# Designing a minibinder against ribosomal RNA small subunit methyltransferase F

A phenylalanine stands on a helix of our target, ribosomal RNA small subunit methyltransferase F, with glutamates and small hydrophobic residues nearby. What should a 63-residue minibinder offer such a surface? Every structure and binding outcome here is computed, with nothing measured in a laboratory.

Target sequence, possibly a single domain: MIPIKVLNKNEKEKFVKQLSEQFGIKEVEGNIARFGKERIILYSAEISEKEIQTLDRFARVEGVGVYFAKFDEKTNDIRLSIEGTQLLKGQITKNIFELDEKQAEEWMMGQDLNITTGKKGFFVIKFKEDFLGTGKISENKISNFIPKSRRLKYKESPAIL

Starting binder: MLTLSEIAEKIISGEIIDPGIMEKISKNPRARELSRELYEAIRAGDEERARKALFALLEELMK

A model of the two together, with the target as the first chain:
């Protein structure tokens, strides 16, 4: 069983500083933990670091937190999950890419977007008031990381996943 | 995000607890007492009592 690794104060400060540099996020309320190499889980602030560590000795606690971010293996940039962009949307001020309605439909169906933007790197994807996870912008494409379980089969409700 | 009470309920129901922990509780009179206390606190909606019982139970099981 892979143990959960709760970030201490210094590790959390470094993580939040990187979120600030990438997305303008100033703070993350709660306890942040790593599960495995790259997955980042958030637990309620009411549950202390010691309590999470104690629970982890007896239970599978990674599933009762929120998977809100992931480190990209090649660049170590942070990708926010859909849940992460929703939780932090009031603080996201940098590296936002807005979609039109057709692009949002394609995005929520799990498709990469074949467009040239003149930008590069990881961007939070936005459609109207909804934040839809993170995409990687390259020369002619925005790569989609929405997991298969969250993808829509219909174009009627792109805002919910 | 789940509250501590919701997590505690998942533990006492066996949903997320490691295999064999329920057997350890059944064989330890103090752990049985603490699990009853936890169950009663959850039913009463008493968050502080539930938190104390949960972690006392887990500490007992670490012995």
């Amino acid at each position: 069983m892979i143990p959960i690794k709760v970030l201490n104060k210094n590790e959390k400060e470094k993580f939040v500083k990187q979120l600030s540099e990438q997305f303008g996020i100033k703070e993350v309320e709660g306890n942040i933990a790593r599960f495995g190499k790259e997955r980042i889980i958030l637990y309620s602030a009411e549950i202390s670091e010691k309590e999470i560590q104690t629970l982890d000795r007896f239970a599978r606690v990674e599933g009762v937190g929120v998977y809100f971010a992931k480190f990209d293996e090649k660049t170590n940039d942070i990708r926010l999950s859909i849940e992460g962009t929703q939780l932090l949307k009031g603080q996201i001020t940098k590296n936002i890419f807005e979609l039109d309605e057709k692009q949002a439909e394609e995005w929520m169906m799990g498709q990469d977007l074949n467009i040239t933007t003149g930008k590069k790197g990881f961007f939070v994807i936005k459609f109207k008031e909804d934040f839809l996870g993170t995409g990687k912008i390259s020369e002619n494409k925005i790569s989609n990381f929405i997991p298969k379980s969250r993808r829509l089969k219909y174009k009627e409700s792109p805002a919910i996943l | 995000m789940l509250t501590l009470s919701e997590i505690a309920e998942k533990i006492i129901s066996g949903e997320i607890i490691d295999p064999g922990i329920m057997e350890k509780i059944s064989k330890n009179p103090r752990a049985r007492e603490l699990s009853r206390e936890l169950y009663e606190a959850i039913r009463a909606g008493d968050e502080e009592r539930a938190r104390k019982a949960l972690f006392a139970l887990l500490e007992e099981l670490m012995k």

Each round mutates the baseline, the best design so far.

## Round 1

The binder's Leu2 rests on target Val64, and its Phe55, in helix 4, lies against target Glu51, Thr54 and Leu55. How does L2I+F55Y look for binding?

Prediction: Poor; binding deteriorates sharply, and no reliable complex emerges. Tyrosine's hydroxyl may be awkward to bury, though the reshaped residue 2 could also be responsible.

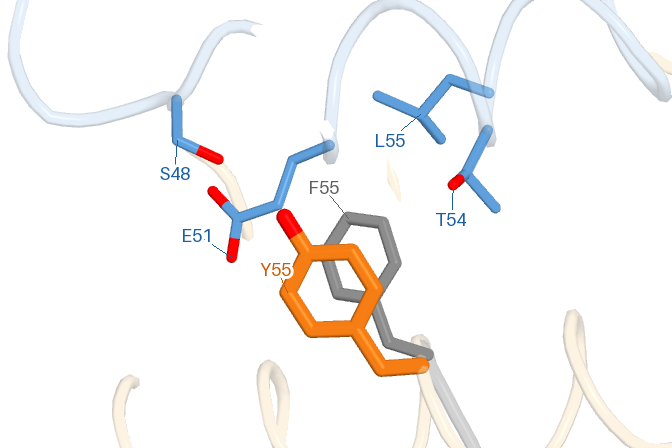
F55Y, laid onto the earlier pose near target Glu51, Thr54 and Leu55, with the old side chain gray, the new one orange and target residues blue. Here and below, any dashes link polar atoms that lie close in one sampled model; the text goes by what most predictions agree on, which may be fewer bonds.

## Round 2

Binder loop residue Ile16 touches target Ala59 and Val64 and shares a backbone hydrogen bond with Arg60. Binder Leu61 and Met62 both meet target Phe58, with Met62 also reaching Arg57. Does I16F+L61W+M62E make a weaker binder?

Prediction: Yes, much weaker, with no dependable pose. Two bulky rings and a new charge may overwhelm this largely hydrophobic patch.

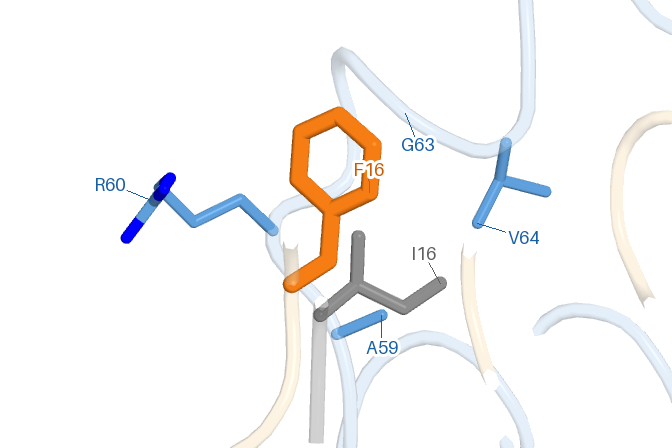
I16F beside target Ala59, Arg60, Gly63 and Val64.

## Round 3

Binder loop residue Asp18 makes a backbone hydrogen bond with target Phe58, while binder Phe55 covers target Glu51, Thr54 and Leu55. If the baseline acquires D18V+F55K, which way does binding move?

Prediction: Steeply downward, most likely; the binder's placement becomes uncertain. Lysine could pair with target Glu51, but probably replaces the ring's broad surface poorly. Valine's share is unknown.

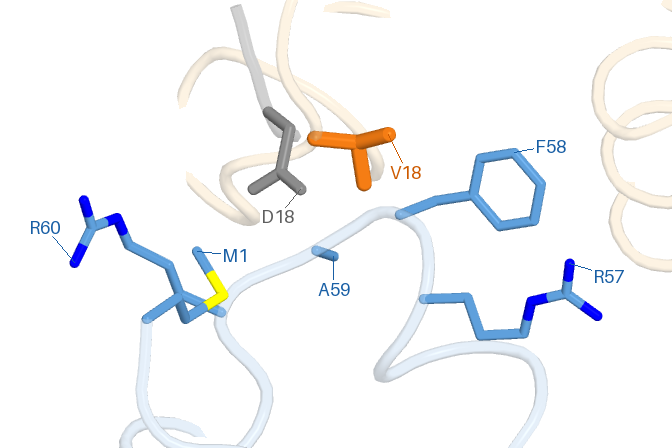
D18V, laid onto the earlier pose near target Arg57, Phe58, Ala59 and Arg60.

## Round 4

Ile7, in binder helix 1, leans on target Val64, and binder Phe55 sits against the target helix. What should we expect from I7E+F55W?

Prediction: Binding deteriorates badly, leaving no credible arrangement. Glutamate puts charge against a hydrophobic partner, and tryptophan may be too large.

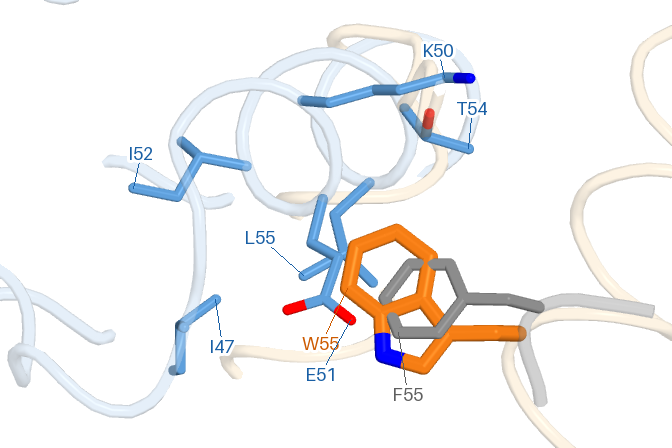
F55W, laid onto the earlier pose near target Glu51, Thr54 and Leu55.

## Round 5

Binder Phe55 and Leu58 share target Thr54 and Leu55, and also reach target Glu51 and Phe58, respectively. Might F55I+L58V weaken binding?

Prediction: Yes, greatly, and the complex cannot be placed with confidence. Both replacements are smaller and branch near the backbone, which could leave gaps and strain helix 4.

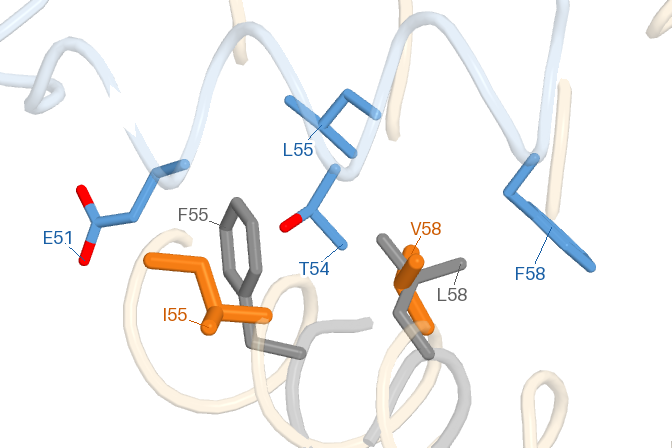
L58V+F55I beside target Glu51, Thr54, Leu55 and Phe58.

## Round 6

The binder's Met1 lies across target Leu42, Tyr43 and Ser44, while its Met62 touches target Arg57 and Phe58. Suppose we introduce M1N+M62L: where does binding go?

Prediction: Far downward, with no trustworthy pose. Short, polar asparagine and branched leucine may each lack methionine's flexible reach.

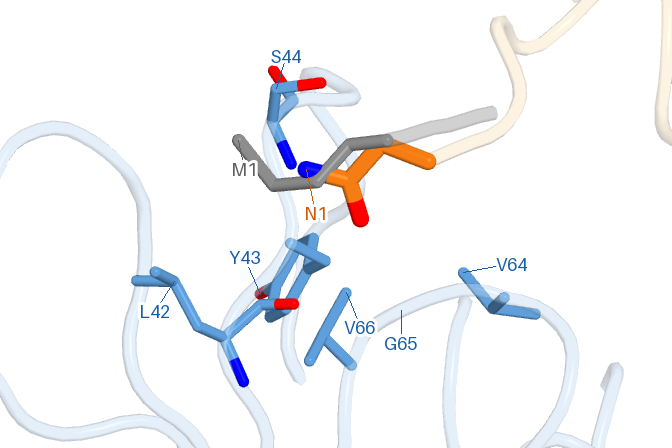
M1N beside target Leu42, Tyr43 and Ser44.

## Round 7

Binder Ile17 grazes target Phe58 and Ala59, Asp18 has its backbone bond to target Phe58, and Lys24, in helix 2, has no consistent partner. How does I17G+D18Y+K24R look?

Prediction: Promising: binding improves, and this becomes the baseline. Tyr18 keeps the backbone bond, adds a hydrogen bond to the backbone of target Ala59, and spreads over target Met1 and Arg57 through Arg60. Binder Gly17 and Arg24 make only glancing contacts, and binder Leu58 leaves target Leu55. The ring's coverage is the likeliest explanation, though it is not tested alone.

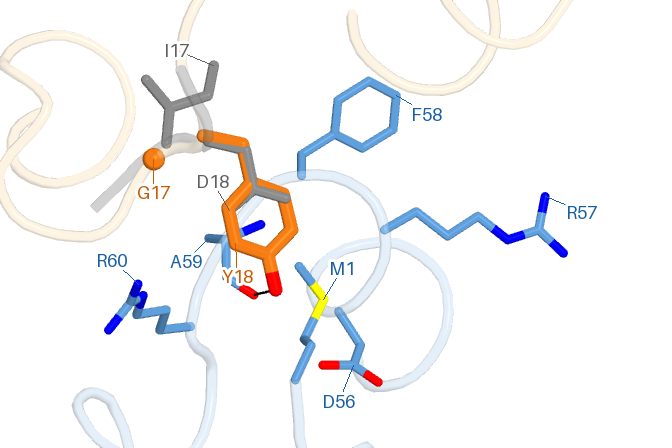
D18Y+I17G beside target Arg57, Phe58, Ala59 and Arg60.

## Round 8

Binder Met1 covers target Leu42, Tyr43 and Ser44, and binder Leu58 now touches target Thr54 and Phe58. Would M1R+L58W give us a weaker binder?

Prediction: Yes, far weaker, without a convincing complex. Arginine brings charge to an uncharged patch, while tryptophan may crowd the target helix.

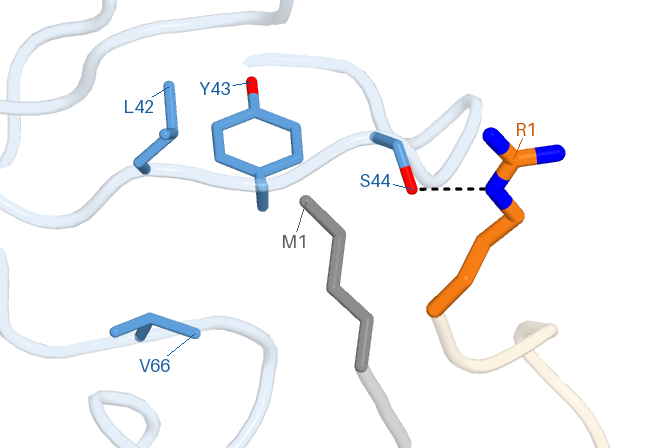
M1R beside target Leu42, Tyr43, Ser44 and Val66.

## Round 9

Neither Met22, in binder helix 2, nor Ile42, in helix 3, keeps contact with the target. With M22Q+I42L, which way would binding move?

Prediction: Upward, most likely, so both mutations carry forward. Neither new residue engages the target. Elsewhere, binder Leu4 gains a backbone hydrogen bond to target Glu46, and binder Glu47 comes near that same negative charge. Binder Leu2 loses its packing against target Val64, while Ile16 and Tyr18 lose hydrogen bonds to target Arg60 and Ala59, respectively. These contacts do not clearly explain the gain.

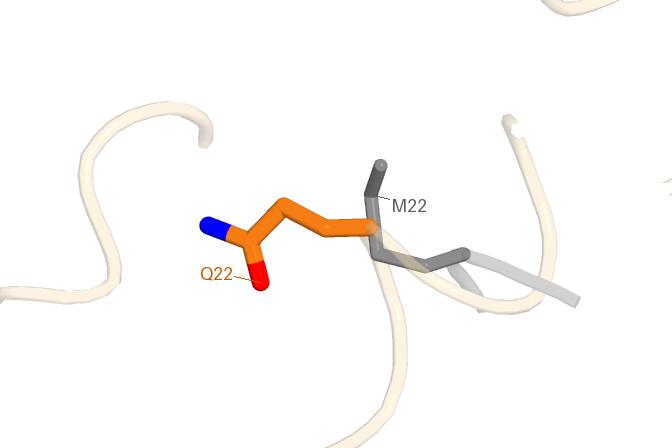
M22Q, with no target residue near enough to draw.

## Round 10

In helix 4, binder Arg51 forms a salt bridge with target Glu51 and hydrogen-bonds to the backbone of target Glu46. Binder Leu54 just brushes target Leu55. What are the prospects for R51K+L54A?

Prediction: Poor; binding falls sharply, and the pose becomes unreliable. Lysine keeps the charge but may not serve both partners as arginine's forked tip does. Alanine could also loosen the binder's own packing.

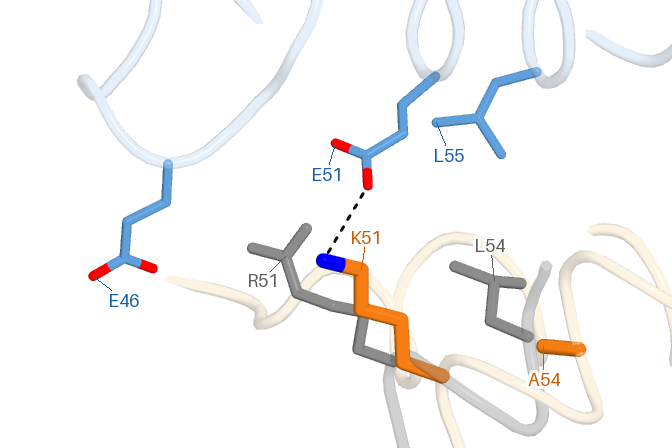
R51K+L54A beside target Glu46, Glu51 and Leu55.

## Round 11

Binder Tyr18 covers target Arg57 through Arg60, and binder Phe55 still meets target Glu51, Thr54 and Leu55. Do you suppose Y18R+F55L weakens binding?

Prediction: Yes, considerably. Arg18 gains a salt bridge with target Asp56 and hydrogen bonds to the backbones of Asp56 and Ala59, but lets go of Arg57 and Arg60. Binder Leu55 only skims target Glu51, and binder Leu4 loses its bond to target Glu46. The new polar contacts apparently cannot make up for losing two rings.

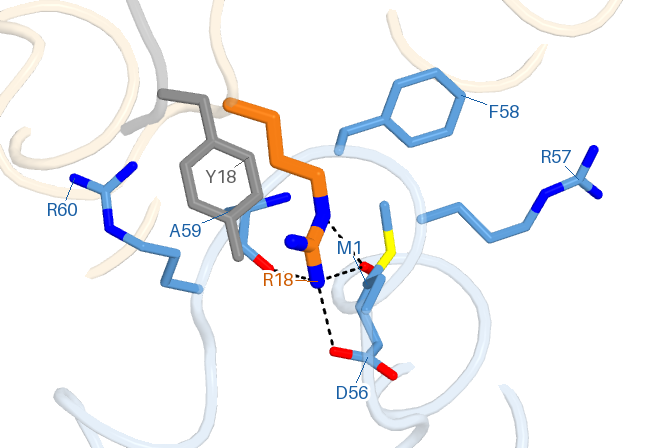
Y18R beside target Asp56, Arg57, Phe58, Ala59 and Arg60.

## Round 12

Ile21, in binder helix 2, rests on target Phe58, while Glu47, in helix 4, sits close to target Glu46. Imagine the baseline with I21L+E47K: which direction now?

Prediction: Upward, most likely, giving a new baseline. Leu21 stays on target Phe58, and Lys47 has no lasting partner. Binder Leu4 now nestles against target Glu46, although binder Ile7, Ile11 and Ile16 each lose a contact. Relief of charge repulsion is a plausible cause, and leucine may also suit the helix better.

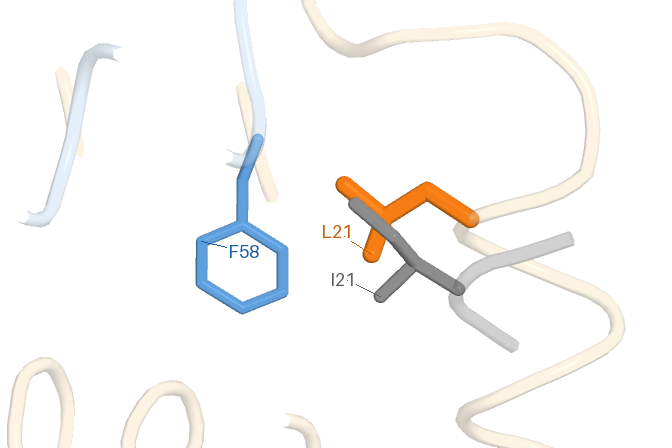
I21L beside target Phe58.

## Round 13

Binder Tyr18 spans target Arg57 through Arg60 and bonds to the backbones of Asp56 and Phe58. Binder Phe55 retains target Glu51, Thr54 and Leu55. How does Y18I+F55Y look?

Prediction: Poor; binding deteriorates greatly. Ile18 touches only target Phe58 and makes neither hydrogen bond. Binder Tyr55 trades target Leu55 for Lys50, and binder Leu21 leaves target Phe58. Despite new contacts near its N-terminus, the binder seems to slip from the hydrophobic center.

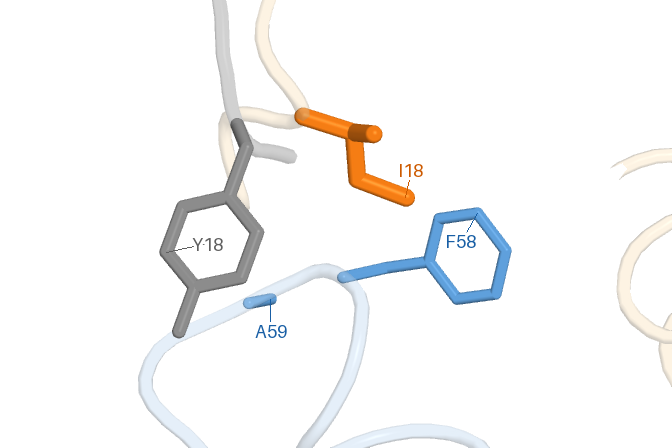
Y18I beside target Phe58 and Ala59, with the old binder laid onto the new pose.

## Round 14

Binder Leu2 now only grazes target Ser44, Gly63 and Val64, while binder Leu21 presses on target Phe58. Is the L2I+L21Q variant a weaker binder?

Prediction: Yes, by a wide margin. Ile2 settles on target Val64 and Gln21 still meets Phe58, but binder Tyr18 loses target Arg57 and its backbone bond to Phe58. A polar amide may support this cluster less well than leucine.

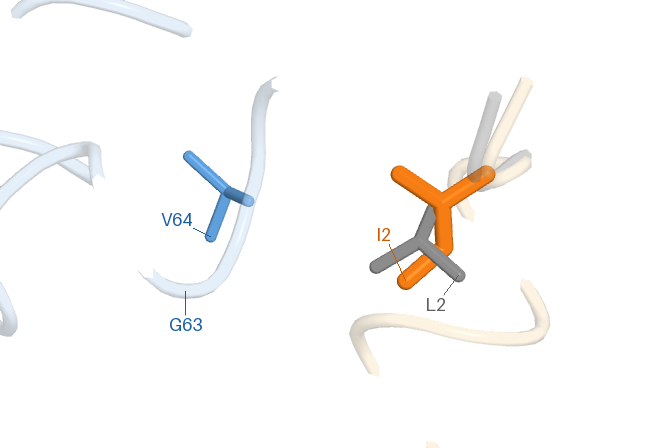
L2I beside target Gly63 and Val64.

## Round 15

Binder loop residue Thr3 lightly touches target Glu46, and binder Leu21 lies against target Phe58. Where would T3V+L21A take binding?

Prediction: A long way down, most likely. Val3 brushes target Ser44 and Ile47. Ala21 still reaches target Phe58, yet binder Tyr18 loses target Arg57, Ala59 and Arg60. Together with round 14, this suggests that a sizeable hydrophobic residue at 21 helps seat the tyrosine.

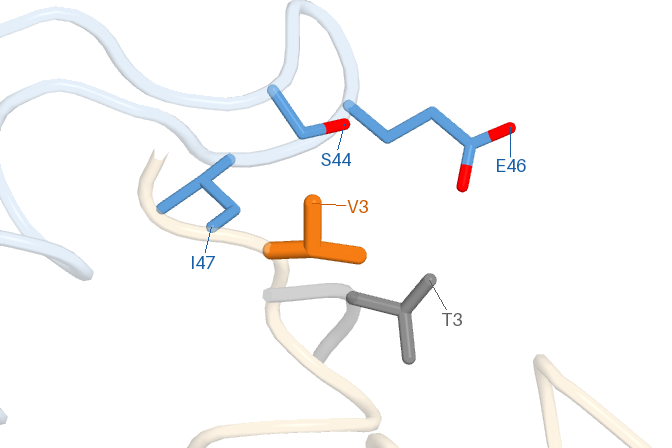
T3V beside target Ser44, Glu46 and Ile47.

## Round 16

Along binder helix 4, Arg51 links target Glu46 and Glu51, Phe55 covers target Glu51, Thr54 and Leu55, and Met62 meets target Arg57 and Phe58. What do we make of R51K+F55V+M62L?

Prediction: Binding deteriorates severely, with no believable pose. All three side chains get shorter, probably loosening the helix's hold.

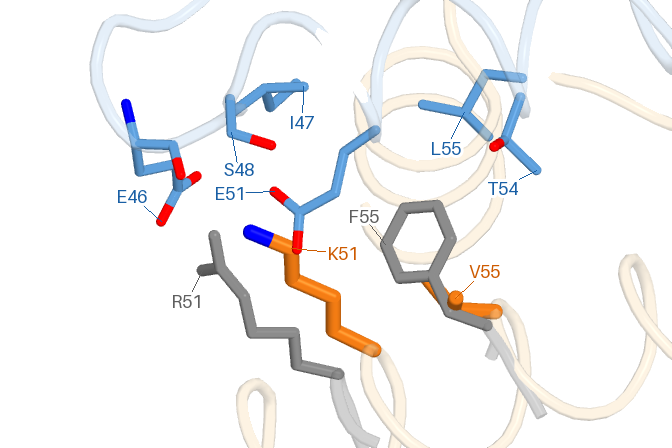
F55V+R51K, laid onto the earlier pose near target Glu46, Glu51, Thr54 and Leu55.

## What does this target want?

The best design comes from round 12 and carries I17G+D18Y+I21L+M22Q+K24R+I42L+E47K. Its modelled interface is confident, and its predicted binding far exceeds the starting binder's.

Final binder: MLTLSEIAEKIISGEIGYPGLQERISKNPRARELSRELYEALRAGDKERARKALFALLEELMK

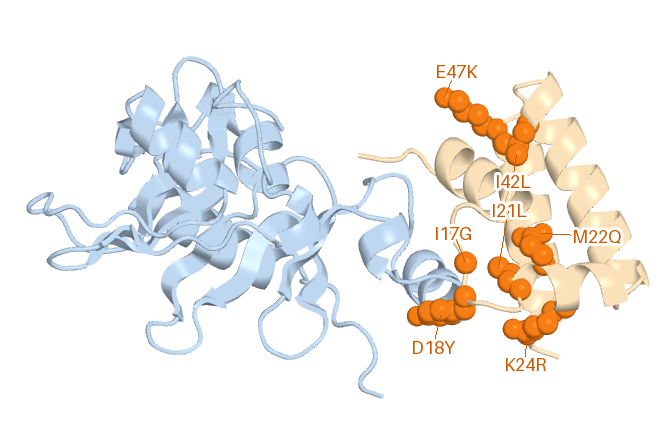
The final complex, with the target pale blue, the binder pale orange and side chains that differ from the start as orange spheres.

The predictions favor surrounding target Phe58 with binder Tyr18, Leu21, Leu58, Leu61 and Met62. Position 18 appears to want a broad ring, with backbone hydrogen bonding alongside, and position 21 a substantial aliphatic side chain. Further along the site, they favor binder Phe55 against target Thr54 and Leu55, and binder Arg51 linking target Glu51 to the Glu46 backbone. At the N-terminus, hydrophobic Met1, Leu4 and Ile7 cover target Leu42, Ile47 and Val64, respectively.

They argue against an acid near target Glu46, polar residues on the hydrophobic patches, and resizing the contact residues of helix 4. Every variant that replaces binder Phe55 is predicted to bind far worse. Since mutations always arrive in groups, however, each single-position preference remains an inference.